Side-chain swaps in a minibinder against the probable chemoreceptor glutamine deamidase CheD

The site on this Desulfovibrionaceae protein poses a mixed chemical problem. It is built largely from loops, where exposed backbone groups and small polar side chains lie among aliphatic and aromatic ones. A binder must cover the nonpolar surface while replacing the hydrogen bonds that the polar groups would otherwise make with water. All structures and binding outcomes described here are computer predictions, not measurements.

Target sequence: MKGLGHGLPKVFLQTGDCFFGIQPTLVTTVLGSCLAITMHVPQMGVGTICHAFLPDSAEQKMGGHDPQVCRFVDTALQNMLETLDKVGVPRRDLVVKLFGGSTGITMRGVANSSYDIGRRNIEMARKLLHFARLNIEVEDVGGSQGRKLLFHTQTGEIWVKKLNKMDWKKNPALAPVLR

Starting binder sequence: MIEIEVQDGIATVTDTDGTERKVPAEISIDILVLFLDDRTVVIAVDDYDVTEDADGTLRVTLLDQ

Co-folded model of the target and the binder:
């Protein structure tokens, strides 16, 4: 079915960015070791999503001063919550989901490094959401496969296609995430 | 032009002056991460192209604006 989100604005979410949709928008992104956090407010029909690539802004400077807060899980989450607070959303109305955080791709499928950025991203998000008293409604995280994500900001619906190494520049058909 | 080759969690980075260094690296479908001695460098997939050699080495070409 190629009519999903027909007539809606479409946005491709770049690595390290956030998106906030007051207007219904179809947001796509591709996740490897990076983590997407989605938040949806069903009664207002608004949603936000990040594509964060590293967990902790305090551990490393990334080449100088940069206002791009959505590159790190900790500051992206803070930015998303502050944005929702400004529009008056009570925290109890948020539906939060996590996607991504796969292991890095090595030749021949062997991971020899303990850097494991994907795992660290997932763990930081779980920790910070716990401290914020936000339940995670759905997790589709980890593993060895990349993901193509489609997020409908008005309905909160998310479609996920698991990708293998050979698919990473493809635009494959999507299937809905089960809830 | 900086040249990057990734194999087995190691990136060989060749600088514009031809100087080579090898650093730990992690590549995924959305980012390449280089773990330098003094900092971590992240390159988004939109900023590079990747081709794979017959021996499995990934050749990473940075895209200029």
């Amino acid at each position: 079915m190629k009519g999903l989100g027909h007539g809606l604005p479409k946005v491709f979410l770049q690595t390290g960015d956030c998106f906030f949709g007051i207007q219904p928008t179809l947001v796509t992104t591709v996740l490897g070791s990076c983590l997407a956090i989605t938040m949806h407010v069903p009664q207002m029909g608004v949603g936000t999503i990040c594509h964060a690539f590293l967990p902790d802004s305090a551990e490393q400077k990334m080449g100088g001063h940069d206002p791009q807060v959505c590159r790190f899980v900790d500051t992206a989450l803070q930015n998303m919550l502050e944005t929702l607070d400004k529009v008056g959303v009570p925290r109890r109305d948020l539906v939060v989901k996590l996607f991504g955080g796969s292991t890095g791709i090595t030749m021949r499928g062997v991971a020899n490094s303990s850097y494991d950025i994907g795992r660290r991203n997932i763990e930081m998000a779980r920790k910070l959401l716990h401290f914020a008293r936000l339940n995670i409604e759905v997790e589709d995280v980890g593993g060895s496969q990349g993901r193509k994500l489609l997020f409908h900001t008005q309905t909160g619906e998310i479609w996920v296609k698991k990708l293998n190494k050979m698919d990473w520049k493809k635009n494959p058909a999507l299937a809905p995430v089960l809830r | 032009m900086i040249e990057i080759e990734v194999q087995d969690g190691i990136a060989t980075v060749t600088d514009t002056d031809g100087t080579e260094r090898k650093v730990p690296a992690e590549i995924s479908i959305d980012i390449l991460v280089l773990f330098l001695d003094d900092r971590t460098v992240v390159i988004a997939v939109d900023d590079y192209d990747v081709t794979e050699d017959a021996d499995g080495t990934l050749r990473v070409t940075l895209l200029d604006q």

The 65-residue binder meets the target through its strands and connecting loops. Each candidate is made from, and compared with, the parent sequence, meaning the best design up to that point.

1. Binder Leu58 to Thr changes a strand residue that has no steady contact with the target. Predicted binding is reduced, and the starting design remains the parent sequence. Thr58 only grazes target Met107 and Trp168, while binder Thr40 gains a backbone hydrogen bond to target Gln60 and binder Ile29 loses target Leu163. The shorter, more polar side chain may support the nearby nonpolar packing less well.

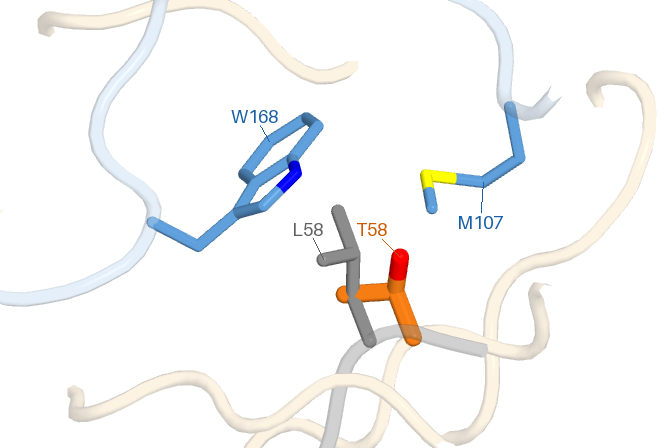
Leu58 to Thr near target Met107 and Trp168, with the old side chain gray, the new one orange and target residues blue. Dashes in these pictures mark polar contacts in a single prediction; the text goes by what most predictions agree on, which may be fewer bonds.

2. Binder Ile29 to Gly removes a loop side chain that rests against target Val30, Gly32 and Leu163. The swap is predicted to weaken binding greatly and is discarded. No reliable bound arrangement emerges. Glycine gives up nonpolar surface and adds backbone freedom, either of which could unsettle this loop.

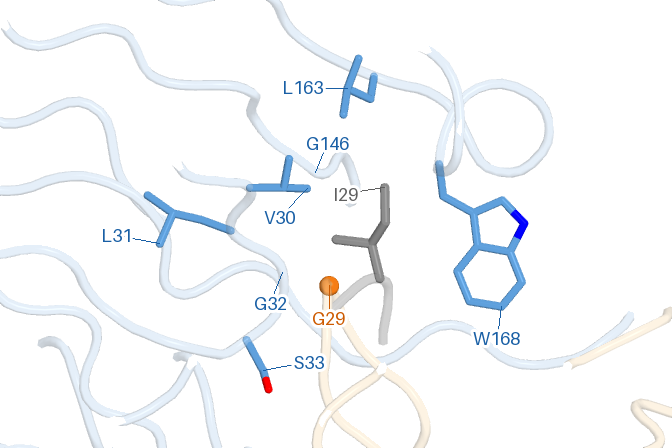
Ile29 to Gly, overlaid on the earlier pose, with target Val30, Gly32, Leu163 and Trp168.

3. Binder Ile29 to Val is paired with Val33 to Ala. Ile29 touches target Val30, Gly32 and Leu163, and the strand residue Val33 touches target Ile117. The candidate ranks far lower and is dropped. Its placement on the target is uncertain. Both swaps trim hydrophobic side chains and may leave gaps, but their effects cannot be separated.

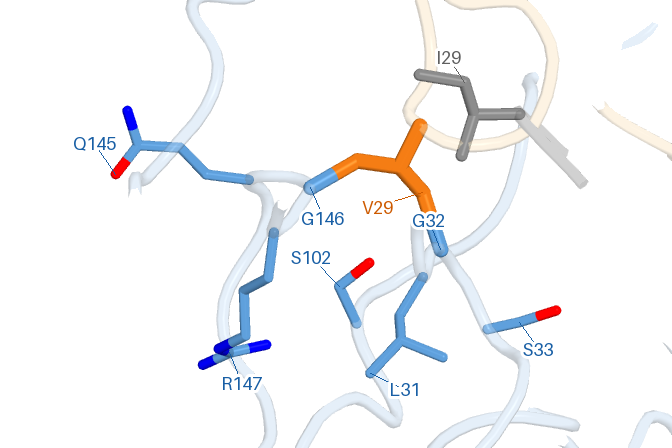
Ile29 to Val with target Leu31, Gly32, Ser33 and Gly146.

4. Binder Asp46 to Glu lengthens a loop side chain that just brushes target Phe12 and Gln14. Predicted binding is improved, and this becomes the parent sequence. Glu46 lies against target Gln14 and hydrogen-bonds to both the backbone and side chain of Thr15, although binder Ile29 loses target Leu163. The extra methylene probably lets the same carboxylate reach donors that aspartate cannot.

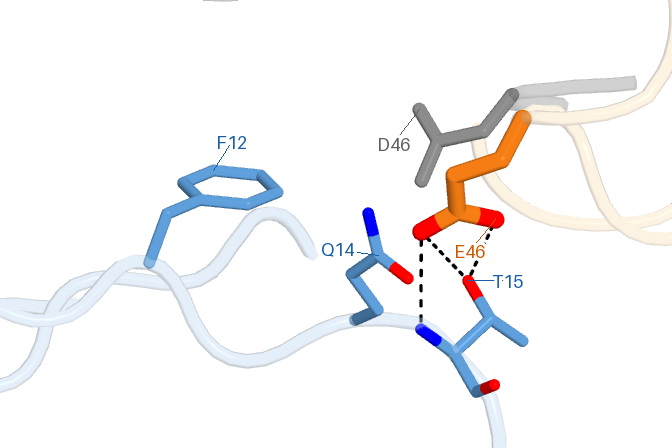
Asp46 to Glu with target Phe12, Gln14 and Thr15.

5. Binder Glu26 to Asn and Leu58 to Tyr alter two strand positions. Glu26 hydrogen-bonds to the backbone of target Gly104 and Ile117, touches those residues and Met107, and sits close to the like charge of Asp116. Leu58 now contacts target Met166. The pair is predicted to stabilize the complex, and both swaps are carried forward. Asn26 hydrogen-bonds to the backbone of target Thr103 and Tyr115 and touches Thr106, while Tyr58 settles against target Ile105 and Trp168. Binder Ile10 and Pro24 gain target Met107 and binder Ile27 gains packing on Ile105, whereas binder Val50 loses Trp168. Relief of charge repulsion and new aromatic packing are both plausible causes, and neither is isolated.

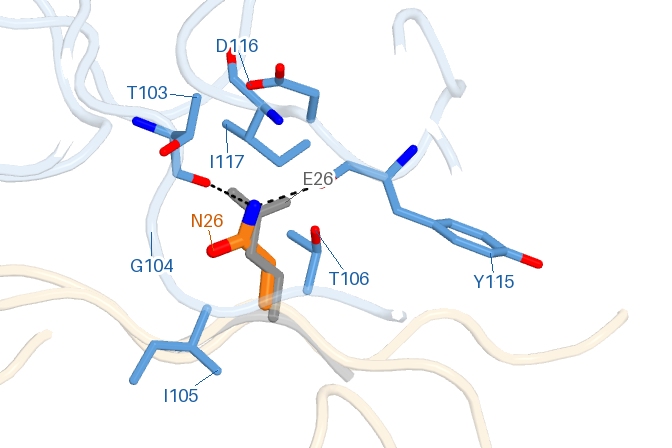
Glu26 to Asn with target Thr103, Gly104, Thr106, Tyr115, Asp116 and Ile117.

6. Binder Ile27 to Leu moves the branch point of a strand residue that touches target Ile105 and shares a backbone hydrogen bond with it. Predicted binding is essentially unchanged, so the parent sequence stands. Leu27 keeps both interactions and adds target Met166, while binder Asn26 loses target Thr106. Either isomer appears able to support the backbone pairing.

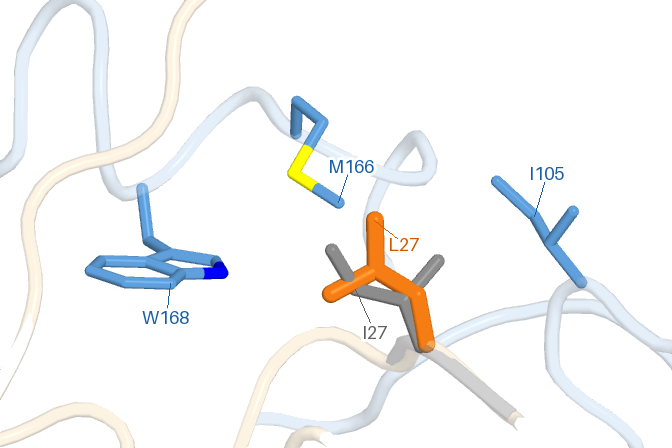
Ile27 to Leu with target Ile105, Met166 and Trp168.

7. Binder Ile27 to Leu is combined with Thr40 to Asn. Ile27 pairs with target Ile105, and the strand residue Thr40 touches target Leu54 and makes a backbone hydrogen bond to Gln60. Predicted binding is sharply reduced, and neither swap is kept. The model finds no convincing pose. Because Leu27 alone is tolerated, suspicion falls on Asn40 or the combination. Asparagine lacks threonine's methyl group and generally suits a strand less well.

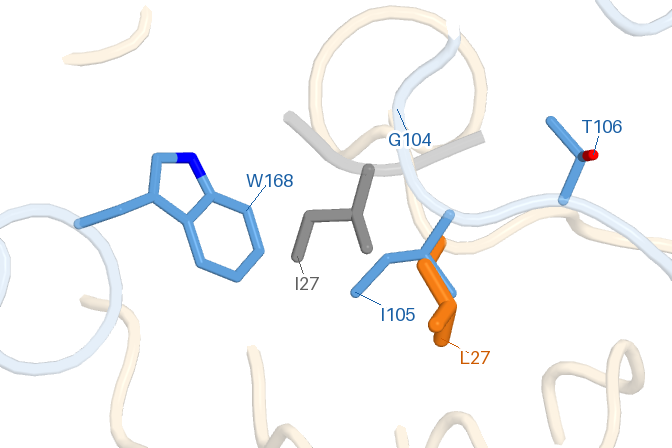
Ile27 to Leu, overlaid on the earlier pose, with target Gly104, Ile105, Thr106 and Trp168.

8. Binder Ile31 to Val shortens a strand side chain lying against target Cys34 and Phe53. The candidate ranks about level with the parent sequence, which is retained. Val31 reaches both residues, suggesting that a branched nonpolar group suffices here without the extra carbon.

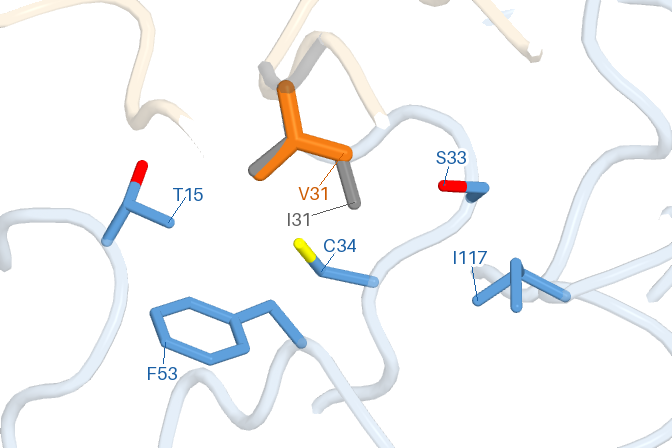
Ile31 to Val with target Cys34 and Phe53.

9. Binder Pro24 to Leu replaces a strand residue that sits against target Met107 and Tyr115. This swap is predicted to destabilize the complex and is set aside. Leu24 has the same partners, so the contacts do not explain the loss. Proline's compact ring may fit tyrosine better or hold the backbone in a useful shape.

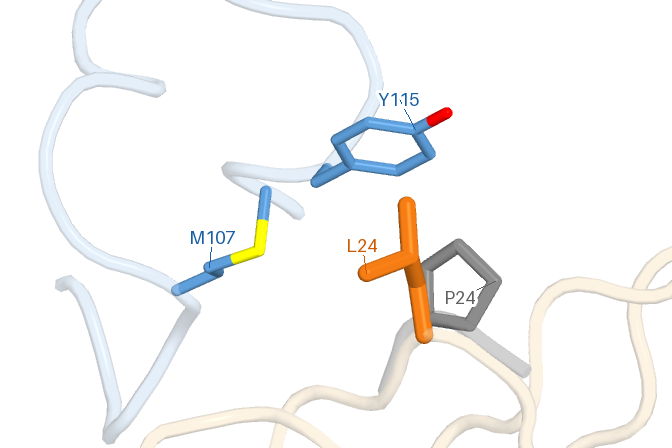
Pro24 to Leu with target Met107 and Tyr115.

10. Binder Met1 to Arg accompanies Val42 to Pro. Met1, at the chain's start, has no steady target contact, while the strand residue Val42 touches target Phe53 and Leu54. Together they are predicted to strengthen binding, and both enter the parent sequence. Arg1 also lacks a steady contact and Pro42 keeps valine's partners, leaving the gain unexplained by contacts. A stiffer backbone or altered overall charge could contribute, but neither swap is tested alone.

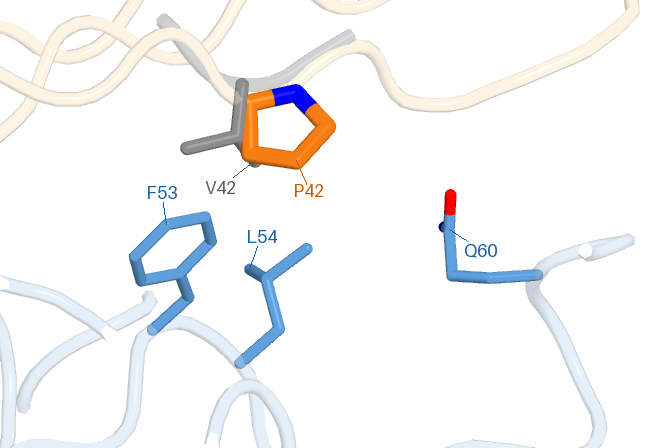
Val42 to Pro with target Phe53, Leu54 and Gln60.

11. Binder Glu46 to Ile and Tyr58 to Trp are introduced together. Glu46 touches target Gln14 and Thr15 and hydrogen-bonds to the latter, while Tyr58 contacts target Ile105 and Trp168. The candidate ranks much lower and is not adopted. Ile46 makes only a glancing contact with Gln14, and Trp58 keeps Ile105 but loses Trp168. Binder Val33 gains target Leu54, and binder Asn26 loses target Thr106. Forfeiting the Thr15 hydrogen bonds is a likely cost, though a poor fit of the larger ring may also matter.

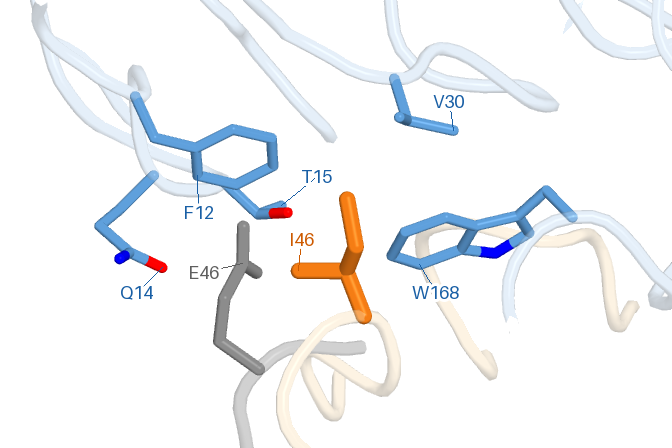
Glu46 to Ile, with the earlier binder overlaid on the new pose, beside target Phe12, Gln14 and Thr15.

12. Binder Ile29 to Ala is paired with Ile31 to Arg. Ile29 now rests on target Val30 and Trp168, and Ile31 on Cys34 and Phe53. A large loss of binding is predicted, and the parent sequence is kept. The binder has no well-defined position on the target. Alanine removes hydrophobic bulk and arginine brings a long, charged side chain to a nonpolar patch, so either could be responsible.

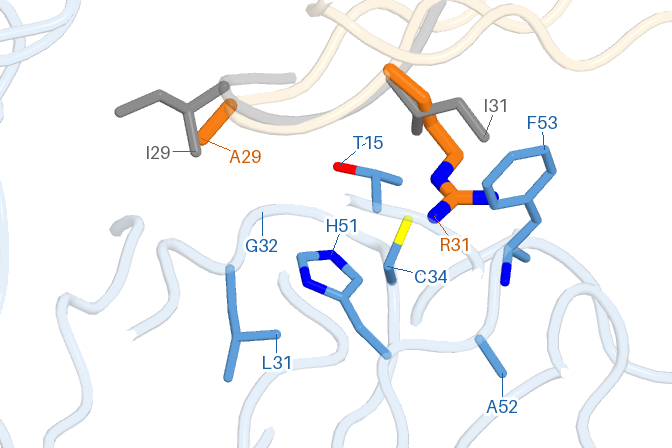
Ile29 to Ala and Ile31 to Arg, overlaid on the earlier pose, with target Leu31, Gly32, Cys34, His51 and Phe53.

13. Binder Asp30 to Phe replaces a loop residue nestled against target Leu31, Gly32, Cys34 and His51. The aspartate hydrogen-bonds to His51 and to the backbone of Gly32, Ser33 and Cys34. The swap is predicted to destabilize the complex severely and is rejected. No trustworthy pose results. This pocket seems suited to a small hydrogen-bond acceptor, and a phenyl ring would crowd it while leaving its donors unsatisfied.

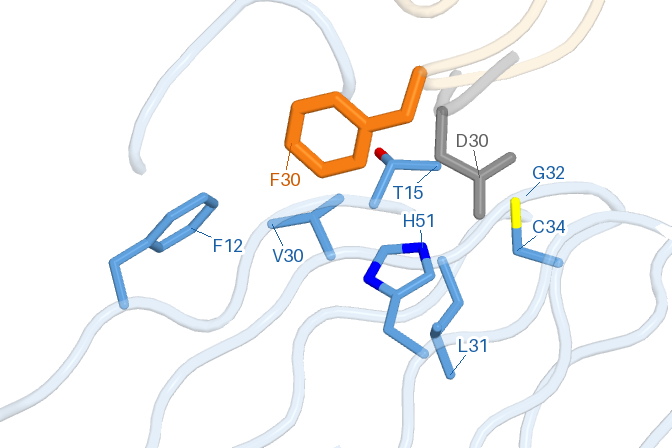
Asp30 to Phe with target Leu31, Gly32, Cys34 and His51.

14. Binder Phe35 to Tyr comes with Val45 to Leu. Phe35, on a strand, lies against target Tyr115 and Ile117, while the loop residue Val45 scarcely reaches target Thr15. Predicted binding is greatly reduced, and both swaps are dropped. The modelled arrangement is too uncertain to give contacts. The added hydroxyl may be buried without a partner, or leucine may distort the loop leading to binder Glu46.

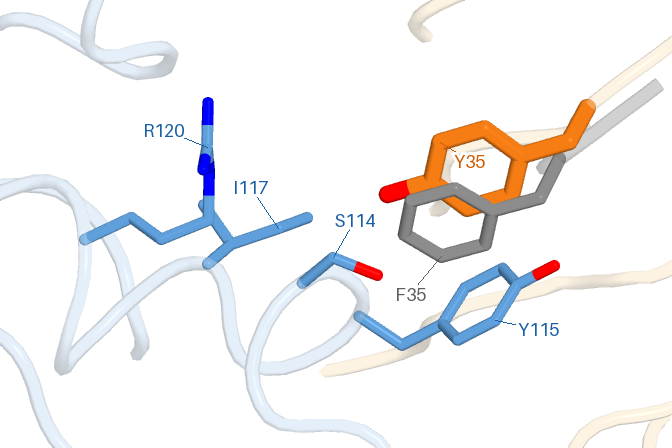
Phe35 to Tyr with target Ser114, Tyr115, Ile117 and Arg120.

15. Binder Glu52 to Trp changes a strand residue that forms a salt bridge with target Lys165 in the starting design but now only skims it. Predicted binding is about the same, and the parent sequence stays. Trp52 lies along target Lys165 and Lys169. Packing against flexible, probably exposed lysines may be worth little.

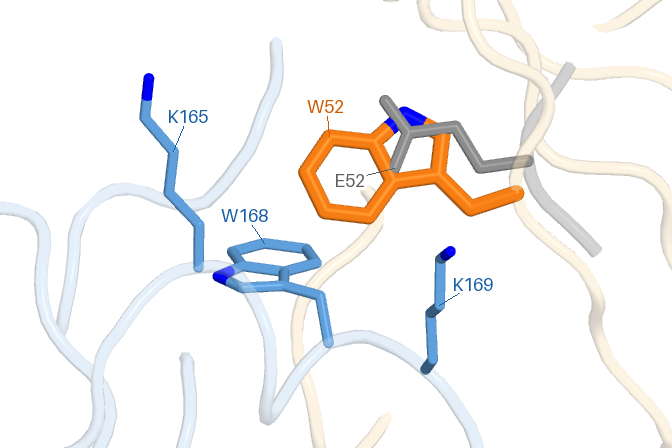
Glu52 to Trp with target Lys165, Trp168 and Lys169.

16. Binder Asp8 to Ile alters a loop residue in marginal contact with target Thr106, Met107 and Arg108. The candidate ranks lower and is not carried forward. Ile8 rests against Arg108, and binder Ser28 gains packing on target Ser33. These contacts may fail to repay the loss of a negative charge near arginine, or isoleucine may suit the loop's shape poorly.

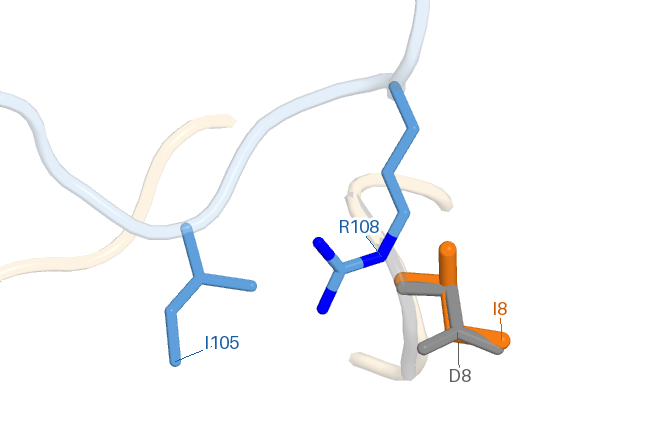
Asp8 to Ile with target Ile105 and Arg108.

17. Binder Asp49 to Pro changes a strand residue whose initial salt bridge with target Lys169 has lapsed, leaving no steady contact. The swap is predicted to weaken binding, so the parent sequence is retained. Pro49 has no steady contact either, and binder Ser28 and Val33 gain packing on target Ser33 and Leu54, respectively. The contacts do not account for the decline. Proline may disturb this strand by removing a backbone NH.

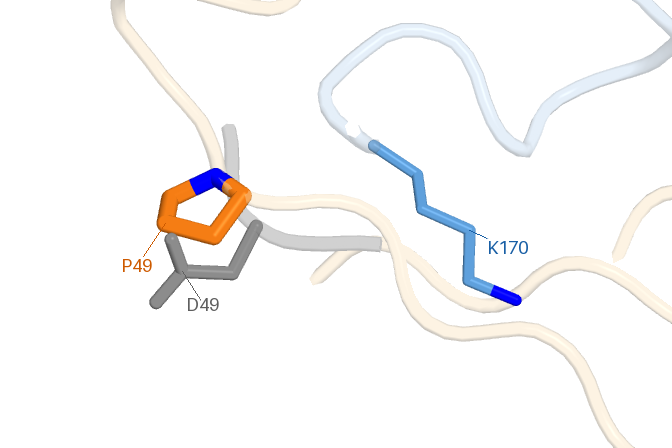
Asp49 to Pro with target Lys170.

The best design is candidate 10, which carries Met1 to Arg, Glu26 to Asn, Val42 to Pro, Asp46 to Glu and Leu58 to Tyr. It ranks far higher than the starting design, and its interface is modelled with confidence.

Final binder sequence: RIEIEVQDGIATVTDTDGTERKVPANISIDILVLFLDDRTVPIAVEDYDVTEDADGTYRVTLLDQ

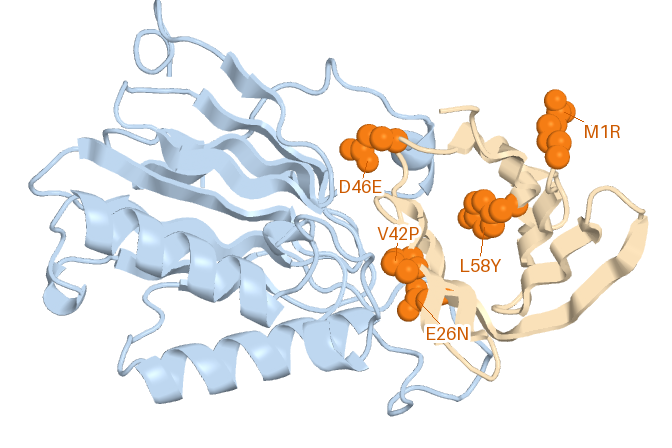
The final complex, with the target pale blue, the binder pale orange and the side chains that differ from the start as orange spheres.

The predictions favor a binder that gives this target's loops well-placed polar partners. Binder Asp30 supplies a small carboxylate to target His51 and the Gly32 to Cys34 backbone, with binder Ser28 bonding to target Ser33 alongside. Position 46 favors glutamate, long enough to reach target Thr15. Binder positions 27 and 40 make backbone bonds to target Ile105 and Gln60, with Ile or Leu acceptable at 27 and Thr best retained at 40. Neutral Asn26 near target Asp116 and Tyr58 against Ile105 and Trp168 are favored as a pair.

Around these bonds, the predictions favor closely fitted nonpolar side chains: binder Ile29 on target Val30 and Trp168, Ile or Val at 31 on Cys34 and Phe53, Val33 and Phe35 on Ile117, and Pro24 on Met107 and Tyr115. Binder Pro42 covers target Phe53 and Leu54, though its own benefit is unproven.

The predictions argue against a bulky ring at binder position 30, Thr at 58, Leu at 24, Ile at 8 and Pro at 49. Shrinking Ile29 also appears costly, although only glycine is tested alone. Arg31, Ala33, Tyr35, Asn40, Leu45, Ile46 and Trp58 warrant caution on the evidence of paired swaps only. New packing against the target's peripheral lysines and arginine brings no predicted gain.